User: What chemical problem does this site on the DUF3168 domain-containing protein from Polyporaceae pose?

Target sequence: MAASHYPVSNLPILTQELYGPVGETIDFEQVSQGGLGVNLGEAYGGITRALINPDSPAFNVEEMGIATKIMLRIQVVECKFYARQVYAIRTTQNADSISLGRLAITIAEEMQKFLDNAGPIQYEERTLTLGNMFLTKLYRVSRGSWQPEIRIRVV

Starting binder: ELYASIRSERYRRYRLIVIEITERGRDGREQLYRFFLRLYRDGDRYRLEPRGRERERERLRIFLAELLQ

Folding the sequences together gives this model.
Amino acid sequence: MAASHYPVSNLPILTQELYGPVGETIDFEQVSQGGLGVNLGEAYGGITRALINPDSPAFNVEEMGIATKIMLRIQVVECKFYARQVYAIRTTQNADSISLGRLAITIAEEMQKFLDNAGPIQYEERTLTLGNMFLTKLYRVSRGSWQPEIRIRVV
Amino acid sequence: ELYASIRSERYRRYRLIVIEITERGRDGREQLYRFFLRLYRDGDRYRLEPRGRERERERLRIFLAELLQ
Repeated sequence: MAASHYPVSNLPILTQELYGPVGETIDFEQVSQGGLGVNLGEAYGGITRALINPDSPAFNVEEMGIATKIMLRIQVVECKFYARQVYAIRTTQNADSISLGRLAITIAEEMQKFLDNAGPIQYEERTLTLGNMFLTKLYRVSRGSWQPEIRIRVV
Repeated sequence: ELYASIRSERYRRYRLIVIEITERGRDGREQLYRFFLRLYRDGDRYRLEPRGRERERERLRIFLAELLQ
């Protein structure tokens, strides 16, 4: 069995300092590879068709008490910490949660900006790109802040 | 009520010990905490150094005391 065929749930996590204790989570699963997260290289290109329920609301706005913008934090050990506000709700009078697919794309875009500004990340003597990264969860770490769980596949 | 897991990761000058503690509250909701220790060689000795603020280190000590009961 080749290492490249491991389920995403068995891949190592890109270790981050948490802004606070993890509460609610949002899960990202792919249709064809059960338990695999979203490849951030593909999401950066706008490709989310393999994601389960990509058009569903990412947030339960009422139940979670979500504001229009959330703080997305990327706090990788040994890297400068990165935080940016991103939209969680479509603007104005028809304010619905952004879709799960849109959220994945937004996270991929911010991860690329993080890599450009605070990276590169070295993992097992290799420089990581978005193609090595799988978004599996988004953690709520405070009322307004969320952090992505990223799993790494180098081969 | 409390569940702990431990892993380590190699960095250039040290090994990072990652302690994750899941706390299940009275309402059944779970919270995940992540704590760090740095393990490095200093001459002929190994040193284990907590990483983080005083409050976080104290919280880890309280969790560990509870887990060892």

Model: The site is mostly loops, mixing the target's acidic E17 and E78 and polar T15 with nonpolar L18, P21, V22 and V77. The minibinder has to satisfy charges and hydrogen-bonding groups while covering the greasy patches between them. Every structure and binding outcome here is a prediction from a modelled interface, not a measurement.

User: The first variant changes the binder's R to I at position 7, L to S at 32 and R to L at 59. R7 hydrogen-bonds to target T15, L32 packs against target V22 and pairs with its backbone, and R59 has no steady contact. What happens?

Model: Predicted binding is far weaker than for the start, and no reliable pose emerges. Isoleucine cannot make arginine's hydrogen bond and serine offers little nonpolar surface, so either loss could matter.

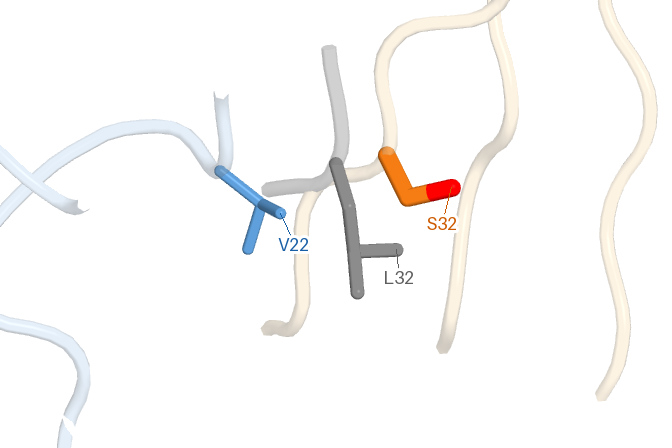
L to S at binder position 32 beside target V22, with the old side chain gray, the new one orange and target residues blue. Only one of the repeated predictions is pictured each time, with dashes for its possible hydrogen bonds; the text follows the consensus of the predictions, so the two can differ.

User: What about E to M at position 1, Y to R at 11 and Q to T at 31? E1 has no stable contact, Y11 rests on target V77 and E78, and Q31 on target P21.

Model: It ranks about level with the start, which stays the running best. R11 gives up V77 but forms a salt bridge with E78, and T31 still meets P21. Packing lost and charge pairing gained may cancel.

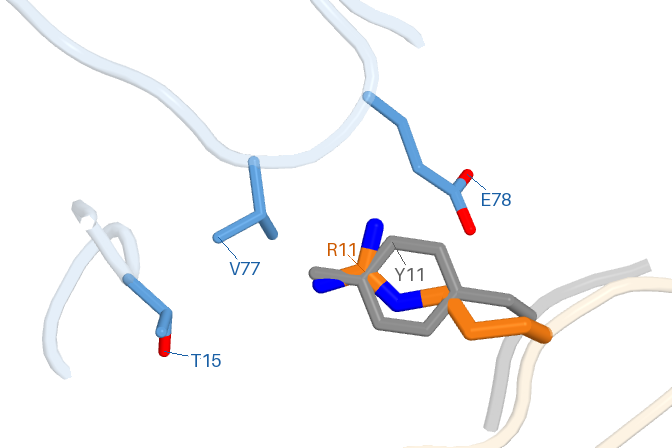
Y to R at position 11, with target T15, V77 and E78.

User: Next come Y to W at position 14, E to K at 30 and L to A at 32. Y14 hydrogen-bonds to target E78, while E30 grazes the target V22 that L32 covers.

Model: Predicted affinity falls sharply, with no dependable pose. Tryptophan lacks tyrosine's hydroxyl and alanine covers less surface than leucine, but the effects cannot be separated.

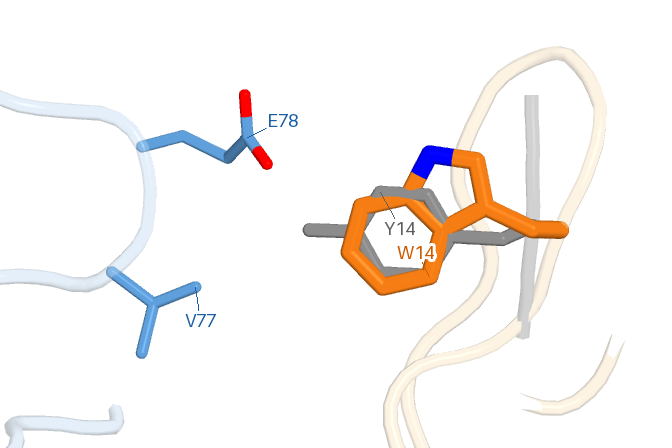
Y to W at position 14, overlaid on the earlier pose, with target V77 and E78.

User: And Y to F at position 14, F to Y at 36 and R to V at 59? Y14 bonds to target E78, F36 lies against target T15, E17 and V77, and R59 has no regular partner.

Model: This is a much poorer predicted binder, and its placement is uncertain. Removing the hydroxyl at 14 may cost the hydrogen bond, while adding one at 36 may crowd that spot.

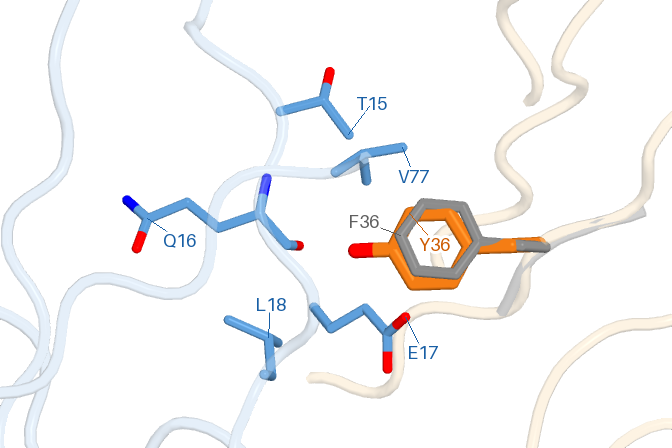
F to Y at position 36, overlaid on the earlier pose, with target T15, Q16, E17, L18 and V77.

User: Take L to F at position 32, F to L at 36 and R to F at 51. L32 sits on target V22, F36 on target T15, E17 and V77, and R51 forms a salt bridge with E17.

Model: It ranks far worse. F32 keeps V22 and reaches target L18 and Y139, L36 touches only E17, and F51 swaps the salt bridge for packing on V77. Wider contact at 32 does not rescue the variant, and the ring may fit poorly there.

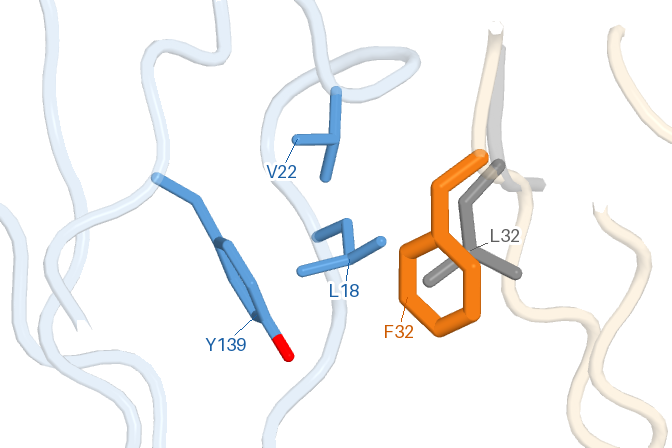
L to F at position 32, with target L18, V22 and Y139.

User: Now Y to R at position 11, F to L at 36 and D to G at 44. Y11 touches target V77 and E78, F36 touches target T15, E17 and V77, and D44 has no lasting contact.

Model: Predicted binding is stronger, so this becomes the running best with all three mutations. R11 pairs with E78, L36 packs against E17, and G44 stays off the target. Charge pairing may help, or glycine may ease its loop, but neither R11 nor L36 brings a gain in its earlier combination, so the credit is unresolved.

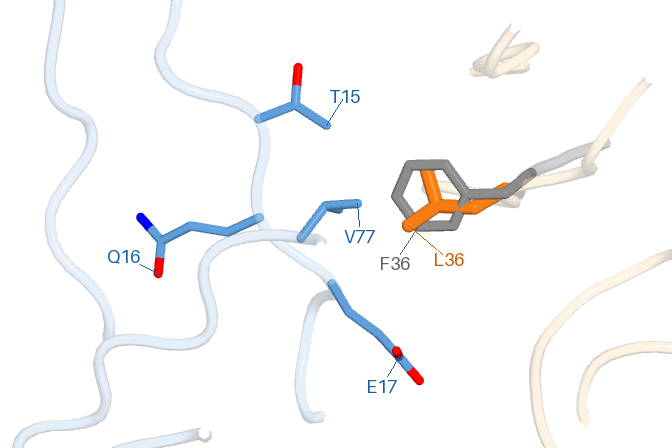
F to L at position 36, with target T15, Q16, E17 and V77.

User: On that design, what about Q to T at position 31 and R to P at 51? Q31 leans on target P21, and R51 pairs with target E17.

Model: Predicted affinity rises, and both mutations carry forward into the new running best. T31 only brushes target P21 and V22, P51 has no steady contact, and the binder's E56 now lies near the like-charged E17. These contacts do not explain the gain. Threonine may suit its strand, or proline may stiffen its loop.

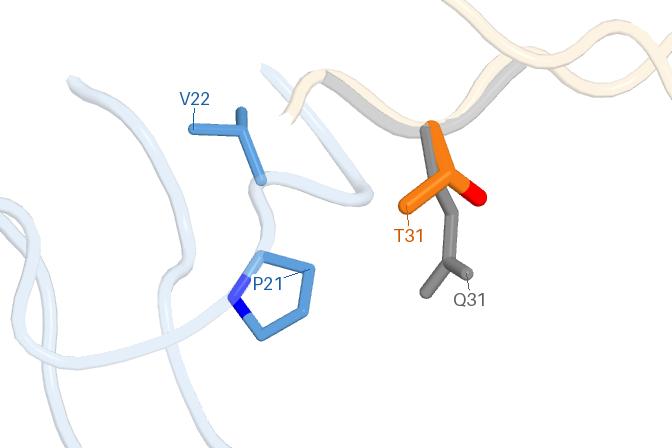
Q to T at position 31, with target P21 and V22.

User: Consider I to T at position 19 and R to A at 26, neither in steady contact with the target.

Model: Predicted binding is essentially unchanged, and the running best stays. Both new residues remain off the interface, which probably explains the tolerance.

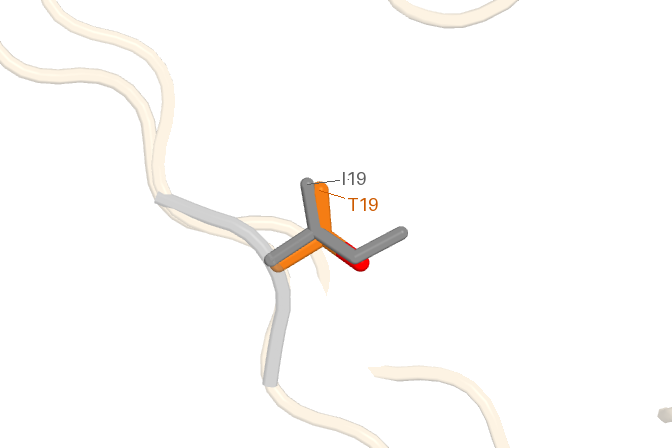
I to T at position 19, with no target residue near enough to draw.

User: How about S to E at position 5, I to T at 19 and E to K at 56? S5 and I19 make no consistent contact, and E56 is close to target E17.

Model: The variant ranks far worse and has no trustworthy pose, although lysine should in principle relieve the repulsion. T19 is tolerated in the previous variant, so suspicion leans toward E5 or K56, but the contacts offer no explanation.

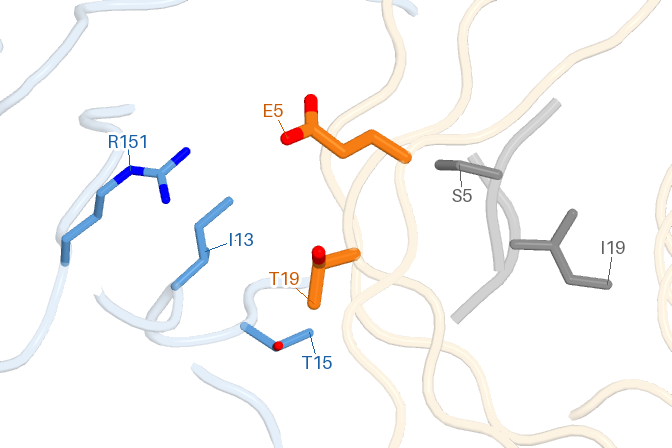
S to E at position 5 and I to T at 19, overlaid on the earlier pose, with target I13, T15 and R151.

User: Then Y to K at position 14, V to L at 18 and L to Q at 36? Y14 packs and hydrogen-bonds with target E78, V18 skims target T15, and L36 meets target E17.

Model: Predicted binding is much weaker, without a convincing pose. Lysine matches E78 in charge but may not replace a ring that holds a hydroxyl in place. The other two mutations could also contribute.

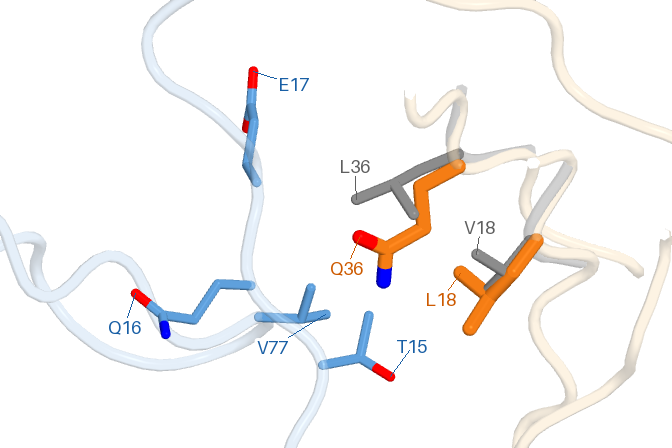
L to Q at position 36 and V to L at 18, overlaid on the earlier pose, with target T15, Q16, E17 and V77.

User: Another has E to F at position 9, R to A at 11 and L to V at 32. E9 hydrogen-bonds to target T15, R11 pairs with target E78, and L32 covers target V22.

Model: Predicted affinity falls a long way. V32 keeps both the backbone bond and the packing, but A11 hardly reaches E78, F9 merely rests on T15, and the binder's R7 also loses its bond to T15. The missing polar links are a plausible cause.

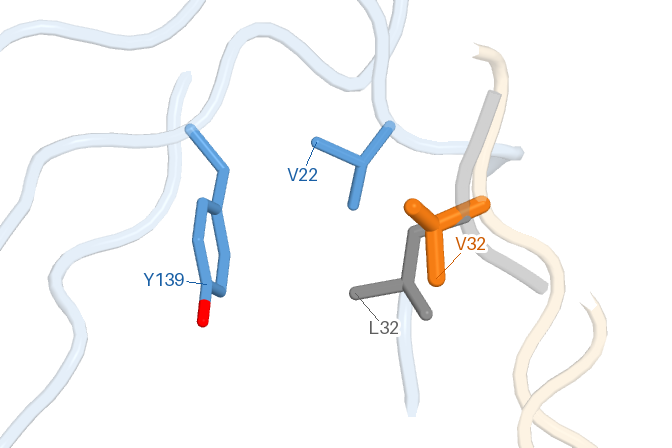
L to V at position 32, with target V22 and Y139.

User: What of R to A at position 26 and L to F at 68? Neither has a stable target contact.

Model: It ranks about the same and is not carried forward. A26 and F68 stay clear of the target too, so the interface presumably notices little.

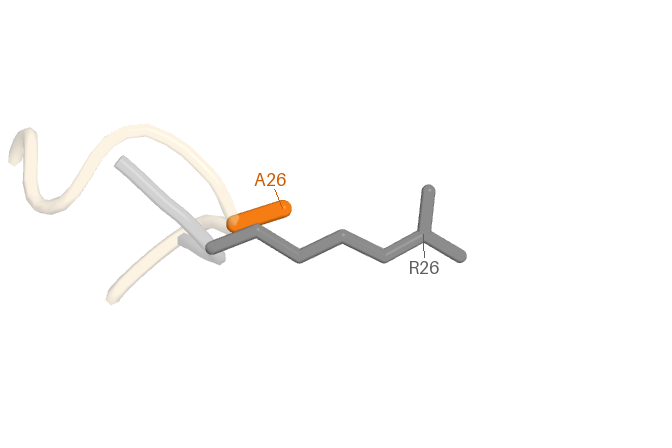
R to A at position 26, with no target residue within drawing range.

User: And V to L at position 18 with L to A at 32? V18 lightly touches target T15, and L32 lies on target V22.

Model: That makes a far poorer predicted binder, with no well-defined pose. Alanine can still form a backbone hydrogen bond, so lost side-chain packing is a likelier problem. L18 in the binder is also suspect, since both variants containing it lack a reliable pose.

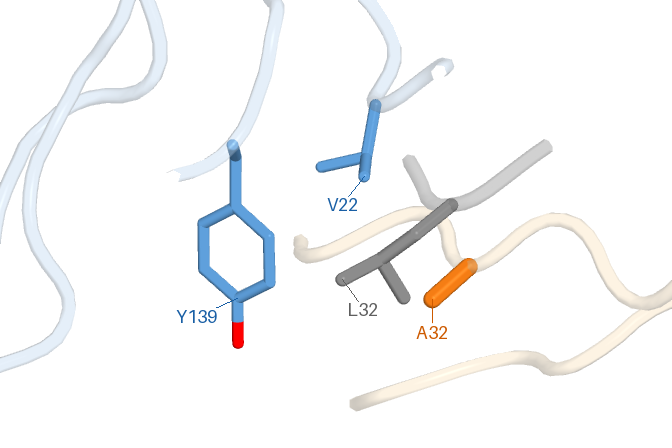
L to A at position 32, with target V22 and Y139.

User: Suppose R changes to Y at position 34 and R to L at 53. R34 hydrogen-bonds to the backbone of target Q16 and packs against target L18, while R53 forms a salt bridge with target E17.

Model: Predicted binding is far weaker. Y34 keeps L18 but loses the hydrogen bond, and L53 makes no steady contact. The binder's T31 settles on target P21 and its E56 no longer sits near E17, yet this apparently cannot offset the two lost arginine interactions.

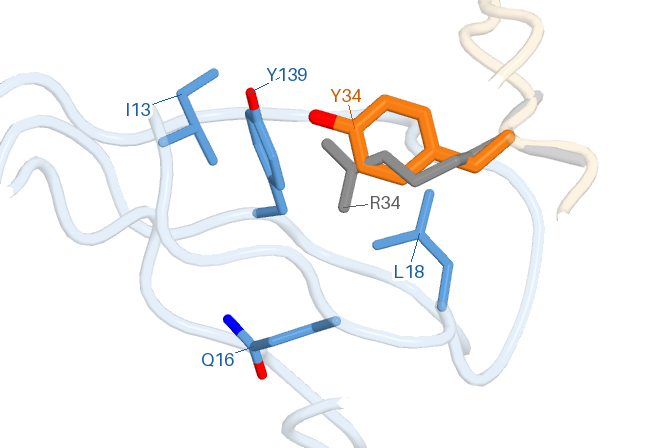
R to Y at position 34, with target I13, Q16, L18 and Y139.

User: What about L to Y at position 32, R to N at 34 and L to K at 36? These strand residues meet target V22, Q16 and L18, and E17, respectively.

Model: It ranks much worse, and no pose is dependable. Tyrosine may be too bulky, asparagine too short to reach Q16, and lysine a poor packing substitute, though none is tested alone.

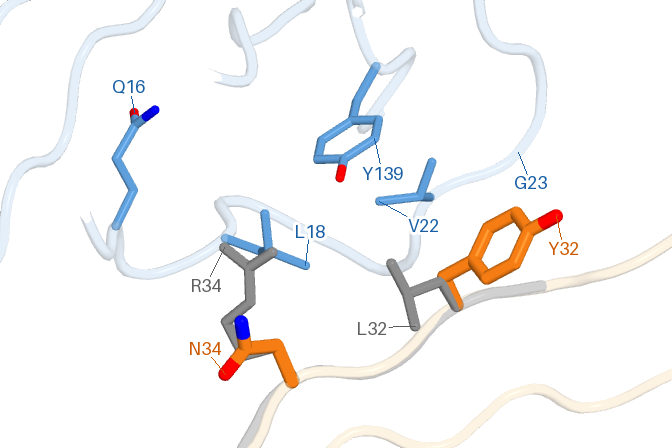
R to N at position 34 and L to Y at 32, overlaid on the earlier pose, with target Q16, L18, V22, G23 and Y139.

User: Next are R to Y at position 11 and L to Q at 36. R11 has its salt bridge to target E78, and L36 packs against target E17.

Model: Predicted affinity falls, though less steeply. Y11 packs on target V77 and E78 without a salt bridge, Q36 only grazes its target neighbors, and the binder's L16 loses contact with target T15. Lost charge pairing and looser packing may both count.

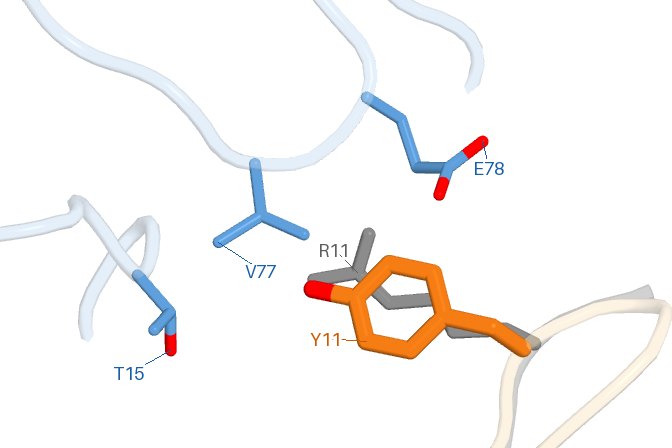
R to Y at position 11, with target T15, V77 and E78.

User: And E to F at position 9 with R to F at 38? E9 bonds to target T15, and R38 just brushes target V77.

Model: Predicted binding is much weaker, with the pose unresolved. Phenylalanine cannot replace the hydrogen bond to T15, which fits both variants containing F9, although F38 may share responsibility.

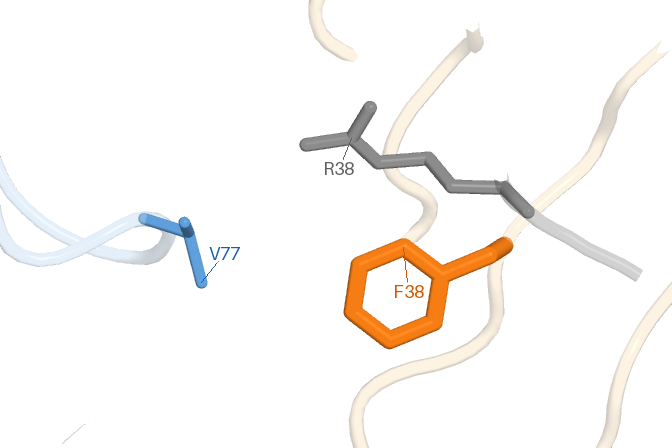
R to F at position 38, with target V77.

User: How do Y to R at position 14, T to M at 31 and Y to F at 33 fare? Y14 holds target E78, T31 skims target P21 and V22, and Y33 rests on P21.

Model: The variant ranks far worse. M31 and F33 both pack against P21, but R14 scarcely contacts E78. As with lysine, positive charge seems no substitute for tyrosine's geometry, though the other mutations are not cleared.

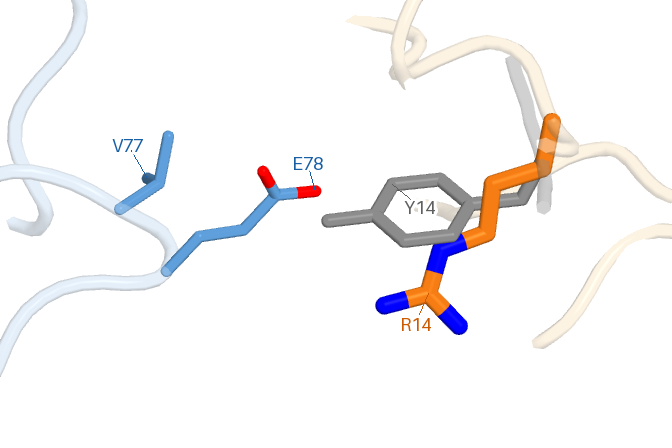
Y to R at position 14, with target V77 and E78.

User: Which design is best overall?

Model: It is the one carrying Y to R at position 11, Q to T at 31, F to L at 36, D to G at 44 and R to P at 51. It is a better predicted binder than the start, with a confidently modelled interface.

Final sequence: ELYASIRSERRRRYRLIVIEITERGRDGRETLYRFLLRLYRDGGRYRLEPPGRERERERLRIFLAELLQ

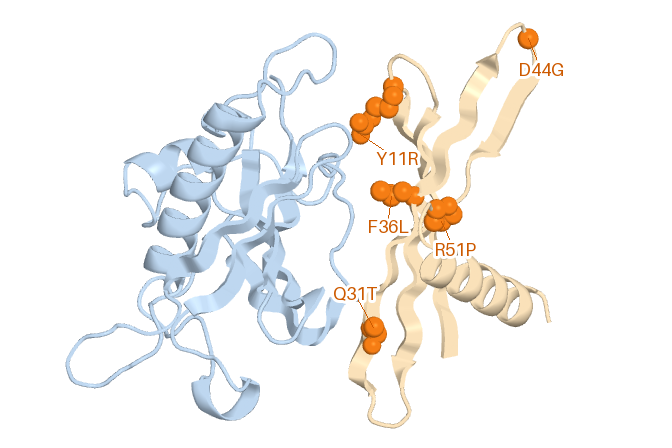
The final complex, with the target pale blue, the binder pale orange and side chains that differ from the start as orange spheres.

User: So what does this target want from a binder?

Model: The predictions favor a binder strand with leucine at 32, packing and backbone-paired with target V22, Y33 on target P21, arginine at 34 reaching the backbone of target Q16, and a nonpolar residue such as leucine at 36. They favor R11 and Y14 at target E78, R53 at target E17, and hydrogen bonds from R7 and E9 to target T15, with nonpolar L16 covering T15 and V77.

They disfavor replacing L32 or Y14, putting polar side chains at 36, and trading the key hydrogen bonds for nonpolar packing, while positions 19, 26 and 68 look tolerant. Because mutations always come in groups, each of these preferences is an inference.